# Fitting a minibinder to lumazine synthase

The binder covers a surface of two neighbouring helical stretches, edged by a short strand and loops, where aromatic and aliphatic side chains lie among polar ones. This surface belongs to 6,7-dimethyl-8-ribityllumazine synthase from Saprospiraceae, and the 74-residue minibinder meets it with two helices of its own. All structures and binding effects here are computed rather than measured.

Target sequence: MASKGYQTPDKVSANGLRIGIVHAQWNSEITSKLLEGARSTLEAAGGTVLPEHIIQVPGSFELPMGARILLGRDKFDAIICLGCLIKGDTEHDTYIAQSVAQGLTMLSLQSNTACLFGVITALNMEQAIARAGGDHGNKGSEAAQSAIQMALIKKEQPKAKPTIGFKSPLGD

Starting binder: GKFSSAEEDKLLREFMEKNHKKRMKELDKFFEENEDSDDGEDEEEFQAKFQAFMMSMMEEFAREYEEFQRFLAQ

A model of the two together, with the target as the first chain:
């Protein structure tokens, strides 16, 4: 039996969206791959990321602070925050990851601008590589896809019909 | 303003690096003062305390960043 299934529409357009990116310097071998994944995803969707809308911060802990800096410079449709925490990098890596996620959520609500959590938390470098363009995809690409979706929801009214598991054949 | 774009970028990096060092020391101190091998029973209280600490650091950053912006604009 041929399983044709529905293909997900292959494009969510980023044309005209202003997307910011914050990326951590710590574990830059990994975070540079996350950055490239995010940029590639935005460009493939028809978007442009200006160099002045990309900032680097020392580590993942500063991702919410970097997002706040961008929000003070311009009006963004979404901000992608990219980091990597490998167990043992600090004595506090679990709490740092929690604080980053909470800080980005708070900032998103306060600014009405989605700040996407694109942080790898991994037990070791091999695991991190696998999620930064290896066998398990690219976390930066995933964060960029989410950023486009959140930006479009903010600009447009959401469709009424659910999309989980099914595709509506035609709108009303 | 008084600074070129390249000078502002450099000053921002220095501001963030100084802030990073300060925050890591504060974080280490927070855990030294509040984390103990016996604290399993107080996990909910510790999480609330950590959230308050995080909020305080974000408020301090906001004030320091405003001062930094005024410095750039002089």
């Amino acid at each position: 039996m041929a399983s044709k299934g529905y293909q997900t529409p292959d494009k969510v357009s980023a044309n005209g969206l202003r997307i910011g990116i914050v990326h951590a310097q710590w574990n830059s071998e990994i975070t540079s791959k996350l950055l490239e994944g995010a940029r590639s995803t935005l460009e493939a969707a028809g978007g442009t990321v200006l160099p002045e809308h990309i900032i680097q911060v020392p580590g993942s802990f500063e991702l919410p602070m970097g997002a706040r800096i961008l929000l003070g410079r311009d009006k963004f449709d979404a901000i992608i925050c990219l980091g990597c925490l490998i167990k043992g990098d600090t004595e506090h890596d679990t709490y740092i990851a929690q604080s980053v996620a909470q800080g980005l959520t708070m900032l998103s609500l306060q600014s009405n601008t989605a700040c996407l959590f694109g942080v790898i938390t991994a037990l070791n470098m091999e695991q991190a590589i696998a999620r930064a363009g290896g066998d398990h995809g690219n976390k930066g690409s995933e964060a960029a896809q989410s950023a486009i979706q959140m930006a479009l929801i903010k600009k447009e009214q959401p469709k009424a019909k659910p999309t989980i598991g099914f595709k509506s054949p035609l709108g009303d | 303003g008084k600074f070129s774009s390249a000078e502002e970028d450099k000053l921002l990096r220095e501001f963030m690096e100084k802030n990073h060092k300060k925050r890591m020391k504060e974080l280490d101190k927070f855990f030294e003062e509040n984390e103990d091998s016996d604290d399993g029973e107080d996990e909910e209280e510790f999480q609330a305390k950590f959230q308050a600490f995080m909020m305080s650091m974000m408020e301090e950053f906001a004030r320091e960043y405003e001062e930094f912006q005024r410095f750039l604009a002089q």

Each round makes replacements in the current lead, the best design so far. Residues belong to the binder unless marked as the target's.

## Both helices and the loop between them

Round 1 makes M16->L and L27->M in helix 1, and Q47->H and M54->L in helix 2. M16 rests on target V57, P58, E62 and I69, and L27 on target I96. Q47 grazes target Y95 and Q98, while M54 meets target F61 and S99. Would the complex be more or less stable?

More stable, by prediction, and this becomes the current lead. L16 keeps target P58 and I69, M27 reaches target F61 and H92, H47 grazes target Q98, and L54 keeps target S99. Q51 gains a hydrogen bond to target Q102. Flexible methionine may fit well between the two target rings, but no single replacement can be credited.

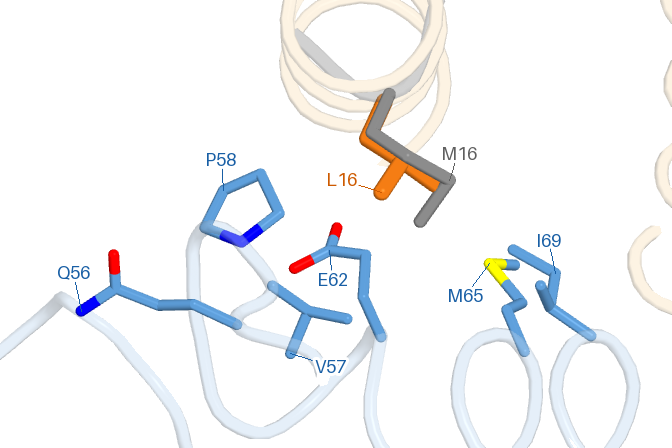
M16->L is shown near target P58, E62 and I69, with the old side chain gray, the new one orange and target residues blue. Only one of the repeated predictions is pictured each time, with dashes for its possible hydrogen bonds; only those that persist from model to model count as bonds in the text.

Round 2 combines H20->K, M27->N and D28->T in helix 1 with F61->Q in helix 2. H20 lies against target P58 and E62, hydrogen-bonding to the latter. M27 touches target F61 and H92, D28 hydrogen-bonds to target H92, and binder F61 meets target M65. Does this set raise binding?

It doesn't; predicted binding falls sharply. The variant cannot be placed reliably on the target, so no new contacts explain the loss.

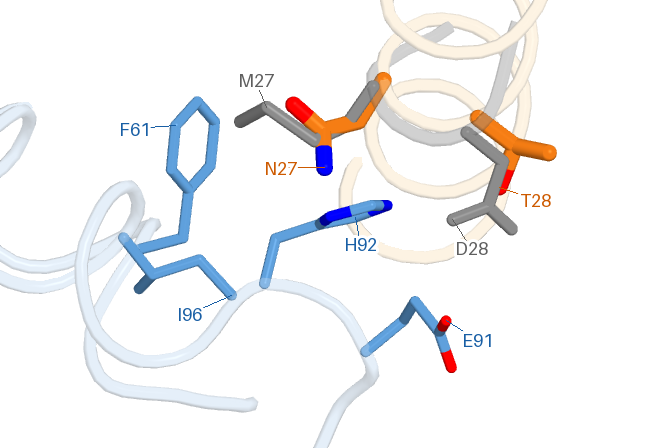
M27->N and D28->T appear near target F61, H92 and I96, with the variant laid onto the earlier pose.

In round 3, L16->F puts a ring where leucine touches target P58 and I69. Weaker or stronger?

Much weaker, in the prediction. F16 keeps both partners and adds target I55 and V57, so touching more is not enough. The rigid ring may be too bulky beside the target's strand.

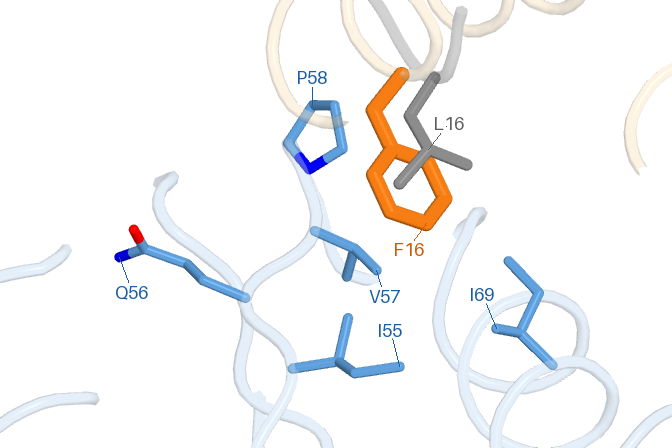
L16->F is shown with target I55, V57, P58 and I69.

Round 4 makes E41->L in the binder's loop, where the glutamate has no lasting target contact. Is the variant expected to keep, gain or lose binding?

It is likely to keep it, and the current lead stays. Leucine finds no steady partner either, which probably explains why losing the charge matters little.

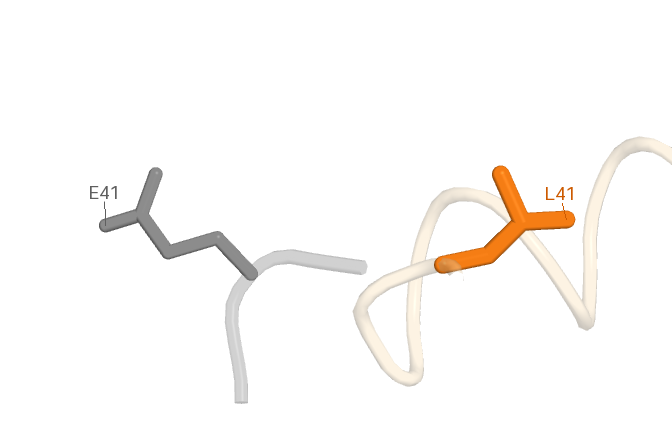
E41->L is shown with the old binder laid onto the new pose and no target residue nearby.

Round 5 tries M27->T alone, at the helix 1 position lying against target F61 and H92. Would the complex gain or lose stability?

It is predicted to lose a great deal. T27 only brushes target H92, and D28 loses its hydrogen bond to that residue. Threonine is probably too short to fill a space that leucine and methionine can reach, and its branched shape suits a helix less well.

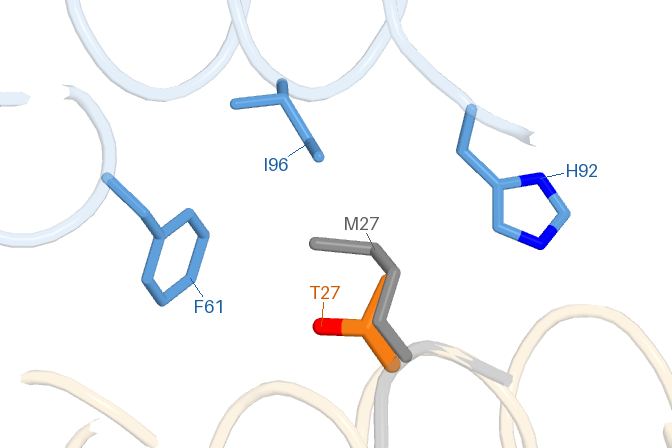
M27->T is shown beside target F61, H92 and I96.

Round 6 pairs F50->L with M58->D in helix 2, where F50 leans on target Y95 and M58 on target P64. Does binding rise?

No, computed binding drops steeply. L50 still meets target Y95, but D58 merely skims target M65. A short, charged side chain on a nonpolar patch is a plausible cause, though the two effects are not separated.

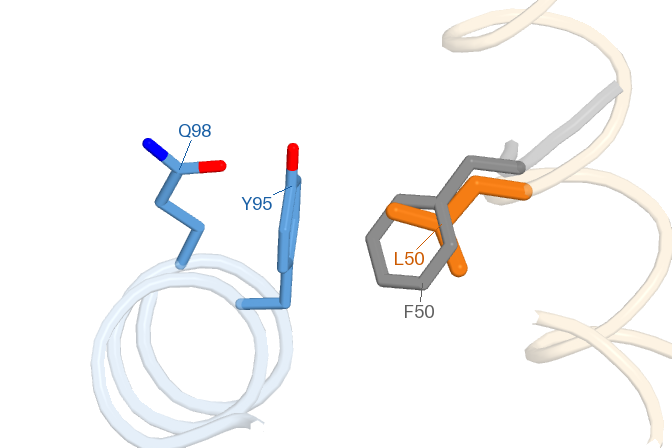
F50->L is shown with target Y95 and Q98.

## Around target P58, F61 and I69

Round 7 brings L16->V, E17->V, M27->H and F61->L. L16 contacts target P58 and I69, and E17 grazes target P58. M27 sits against target F61 and H92, and binder F61 against target M65. Is the binder weaker or stronger?

Far weaker, as modelled, with no dependable bound arrangement. Smaller nonpolar side chains and adjacent valines in a helix could both hurt, but the cause is unresolved.

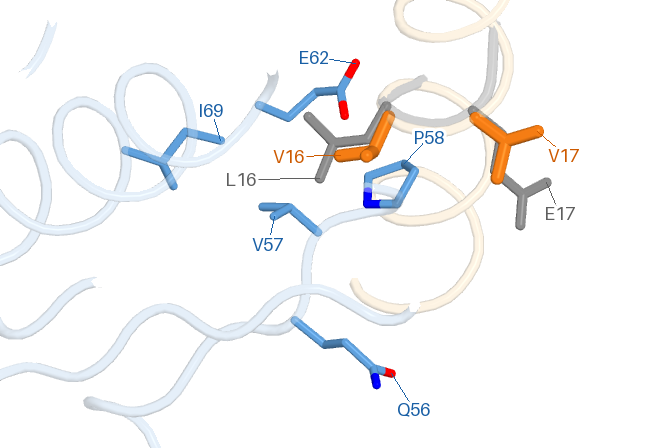
L16->V and E17->V appear near target P58, E62 and I69, with the variant laid onto the earlier pose.

Round 8 makes E17->D, H20->E, D28->S and F50->H. E17 brushes target P58, while H20 touches that proline and hydrogen-bonds to target E62. D28 bonds to target H92, and F50 rests on target Y95. Should binding hold, grow or fall?

It is expected to fall a long way, and the variant's position on the target is uncertain. E20 might repel target E62, although nothing isolates that effect.

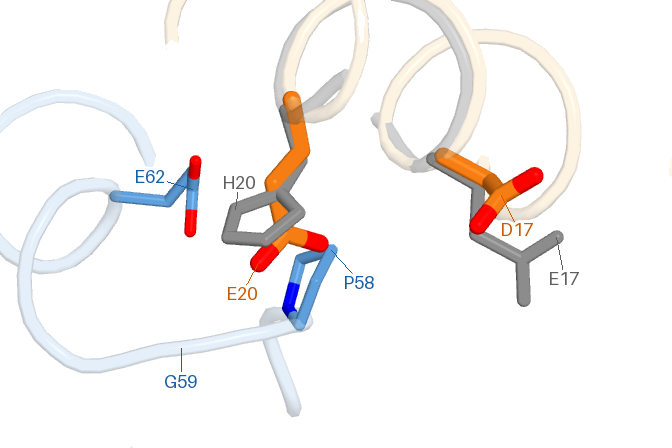
H20->E and E17->D appear near target P58, G59 and E62, with the variant laid onto the earlier pose.

Round 9 joins M24->Q in helix 1 to Y65->F in helix 2. M24 touches target F61, and Y65 touches target I69. Would the complex be more or less stable with both?

Much less stable, by prediction. Q24 has no persistent contact, while F65 stays on target I69. Either added polarity near the target's aromatic ring or the missing tyrosine hydroxyl could be responsible.

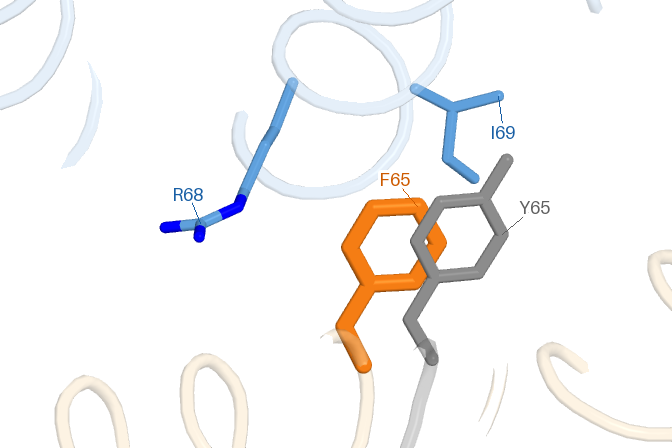
Y65->F is shown beside target R68 and I69.

Round 10 makes L16->M, restoring the starting residue, along with Y65->M. Both old side chains contact target I69, and L16 also meets target P58. Do the methionines raise binding?

They don't; they lower predicted binding greatly. Yet M16 adds target V57 and E62, binder M65 touches target M65 and I69, and M58 gains target G103. These contacts do not explain the decline.

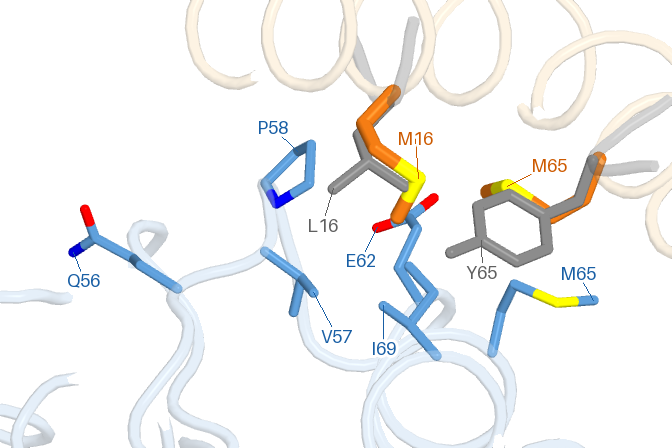
L16->M and Y65->M are shown with target V57, P58, E62, M65 and I69.

## Target H92 and Y95, and the neighbouring nonpolar surface

Round 11 tests F50->H by itself, changing the ring that lies on target Y95. Weaker or stronger?

Stronger, in the prediction, and H50 enters the current lead. It still lies on target Y95. L12 gains target I69, M27 gains target I96, and F31 gains target E91, while M24 leaves target F61, and F31 and F46 leave target Y95. A smaller, more polar ring may let the binder settle differently. The same replacement was in round 8, which shows how a group can hide a useful member.

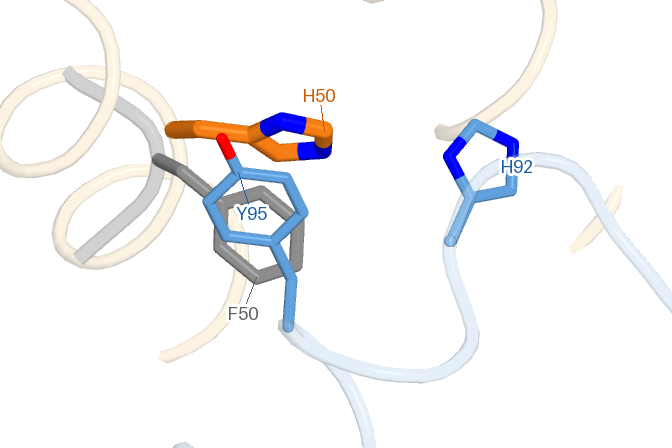
F50->H appears near target H92 and Y95, with the old binder laid onto the new pose.

Round 12 makes L12->W in helix 1, where leucine now touches target I69. Is this variant expected to keep, gain or lose binding?

It is likely to lose heavily. No trustworthy placement emerges, so crowding by the large indole ring is only a guess.

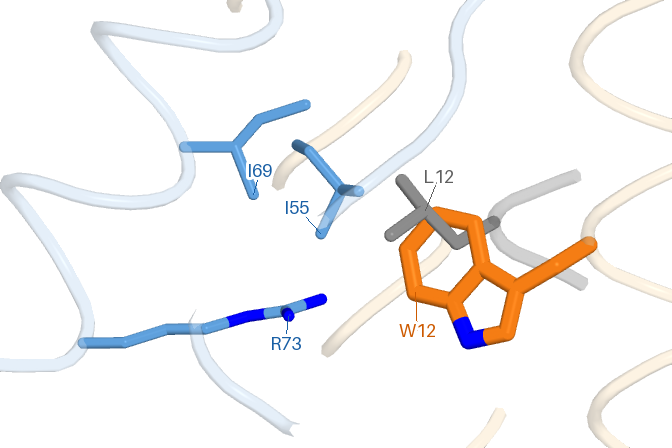
L12->W is shown with target I55, I69 and R73.

Round 13 combines R23->H and M57->L, one on each helix and both in contact with target F61. Would the complex become more or less stable?

More stable, as computed, and both are carried into the current lead. H23 and L57 remain against target F61, and H50 gains a hydrogen bond to target H92. More compact, less flexible side chains may fit the ring better, though their separate shares are unknown.

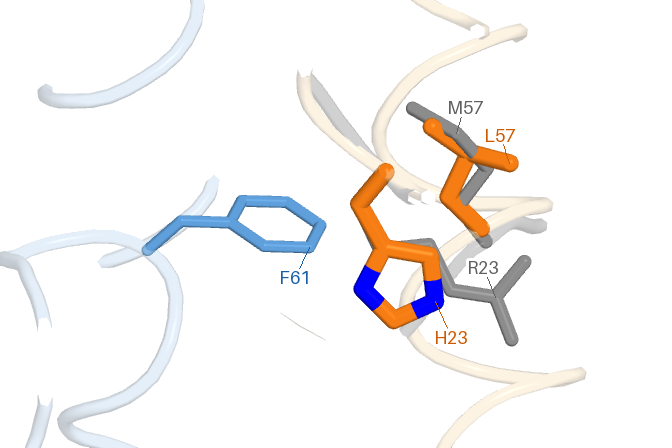
R23->H and M57->L are shown with target F61.

Round 14 makes H50->E and M55->I in helix 2. H50 bonds to target H92 and rests on target Y95, while M55 covers target S99 and Q102. Does the pair improve binding?

No, modelled binding is far lower. E50 keeps only target Y95, and I55 scarcely reaches target Q102. D28 loses its backbone hydrogen bond to target H92, F31 its contact with target E91, and H47 its hydrogen bond to target Y95. The new charge, isoleucine's shorter reach, or both may be at fault.

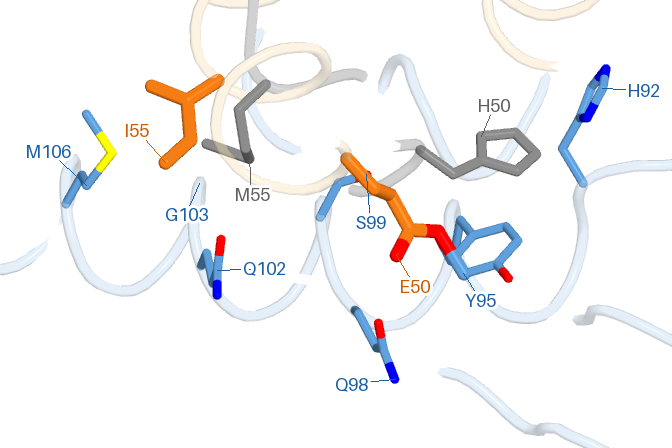
H50->E and M55->I are shown with target H92, Y95, S99 and Q102.

In round 15, H50->A removes the ring that touches target Y95 and bonds to target H92. Is the binder weaker or stronger?

Neither: predicted binding is about level, and the current lead keeps H50. A50 still touches target Y95, F31 trades target E91 for target Y95, and D28 loses its backbone bond to target H92. The histidine's hydrogen bond therefore seems dispensable, perhaps because F31 compensates.

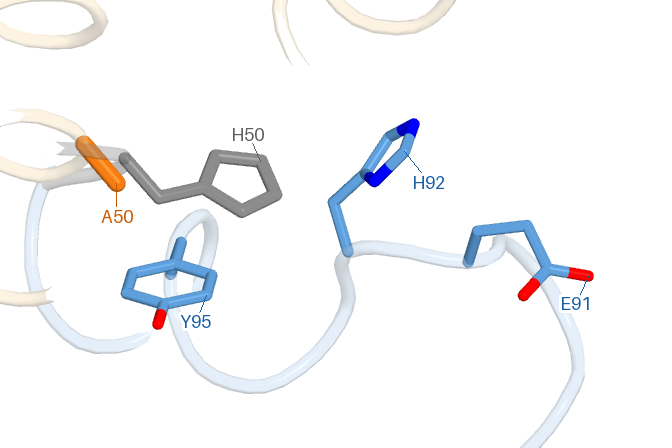
H50->A is shown beside target E91, H92 and Y95.

Round 16 pairs H50->F with M58->Q. H50 engages target H92 and Y95, and M58 now nestles among target F61, P64, S99 and V100. Should binding be kept, gained or lost?

A loss is expected, so neither replacement is kept. F50 touches target Y95 without the hydrogen bond, and Q58 only grazes target P64 and M106. M24 regains target F61, but D28 loses its backbone bond to target H92, F31 leaves target E91, and L54 leaves target I96. Undoing round 11 and putting a polar amide in a mostly nonpolar site may both contribute.

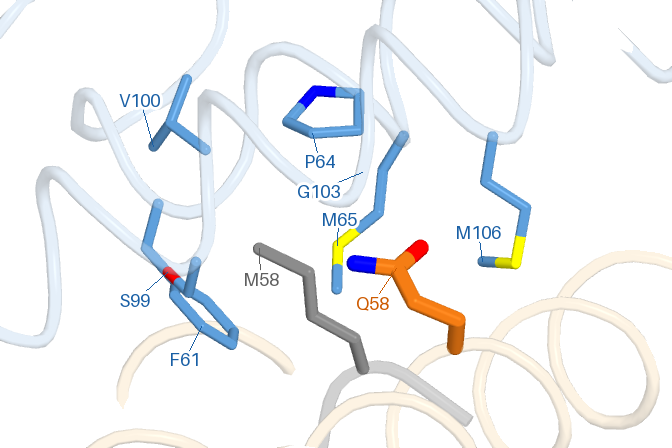
M58->Q is shown among target F61, P64, S99, V100 and M106.

## The whole interface

The best design comes from round 13 and is predicted to bind far better than the start. It carries M16->L, R23->H, L27->M, Q47->H, F50->H, M54->L and M57->L.

Its sequence: GKFSSAEEDKLLREFLEKNHKKHMKEMDKFFEENEDSDDGEDEEEFHAKHQAFLMSLMEEFAREYEEFQRFLAQ

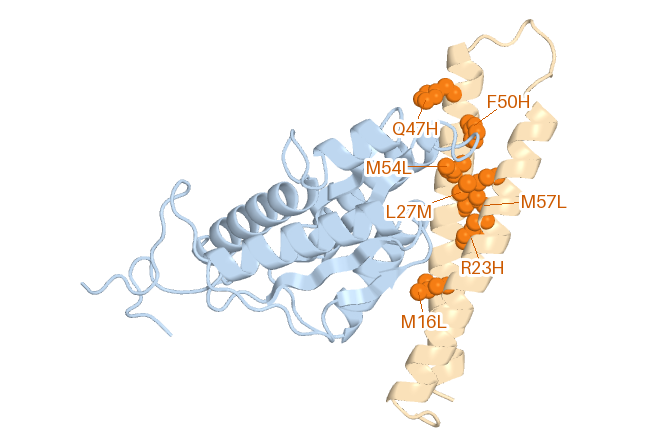
The final complex shows the target in pale blue and the binder in pale orange, with side chains that differ from the start as orange spheres.

What does this target want from a binder? The predictions favor a nonpolar centre, with M27, L54, L57 and M58 joining H23 around target F61. Beside it, L12, L16 and Y65 cover target I69, and binder F61 lies on target M65.

The favored design surrounds that centre with hydrogen bonds: H20 to target E62, D28 and H50 to target H92, H47 to target Y95, and Q51 to target S99. Their individual worth is mostly untested. At position 50, histidine is favored over phenylalanine, but alanine does about as well as histidine.

The predictions argue against large aromatics at positions 12 and 16, and against short, branched threonine at 27. Less certainly, since the evidence comes from combined replacements, they disfavor polar side chains at 24 and 58 and an acid facing target E62. Leucine at loop position 41 offers no predicted gain.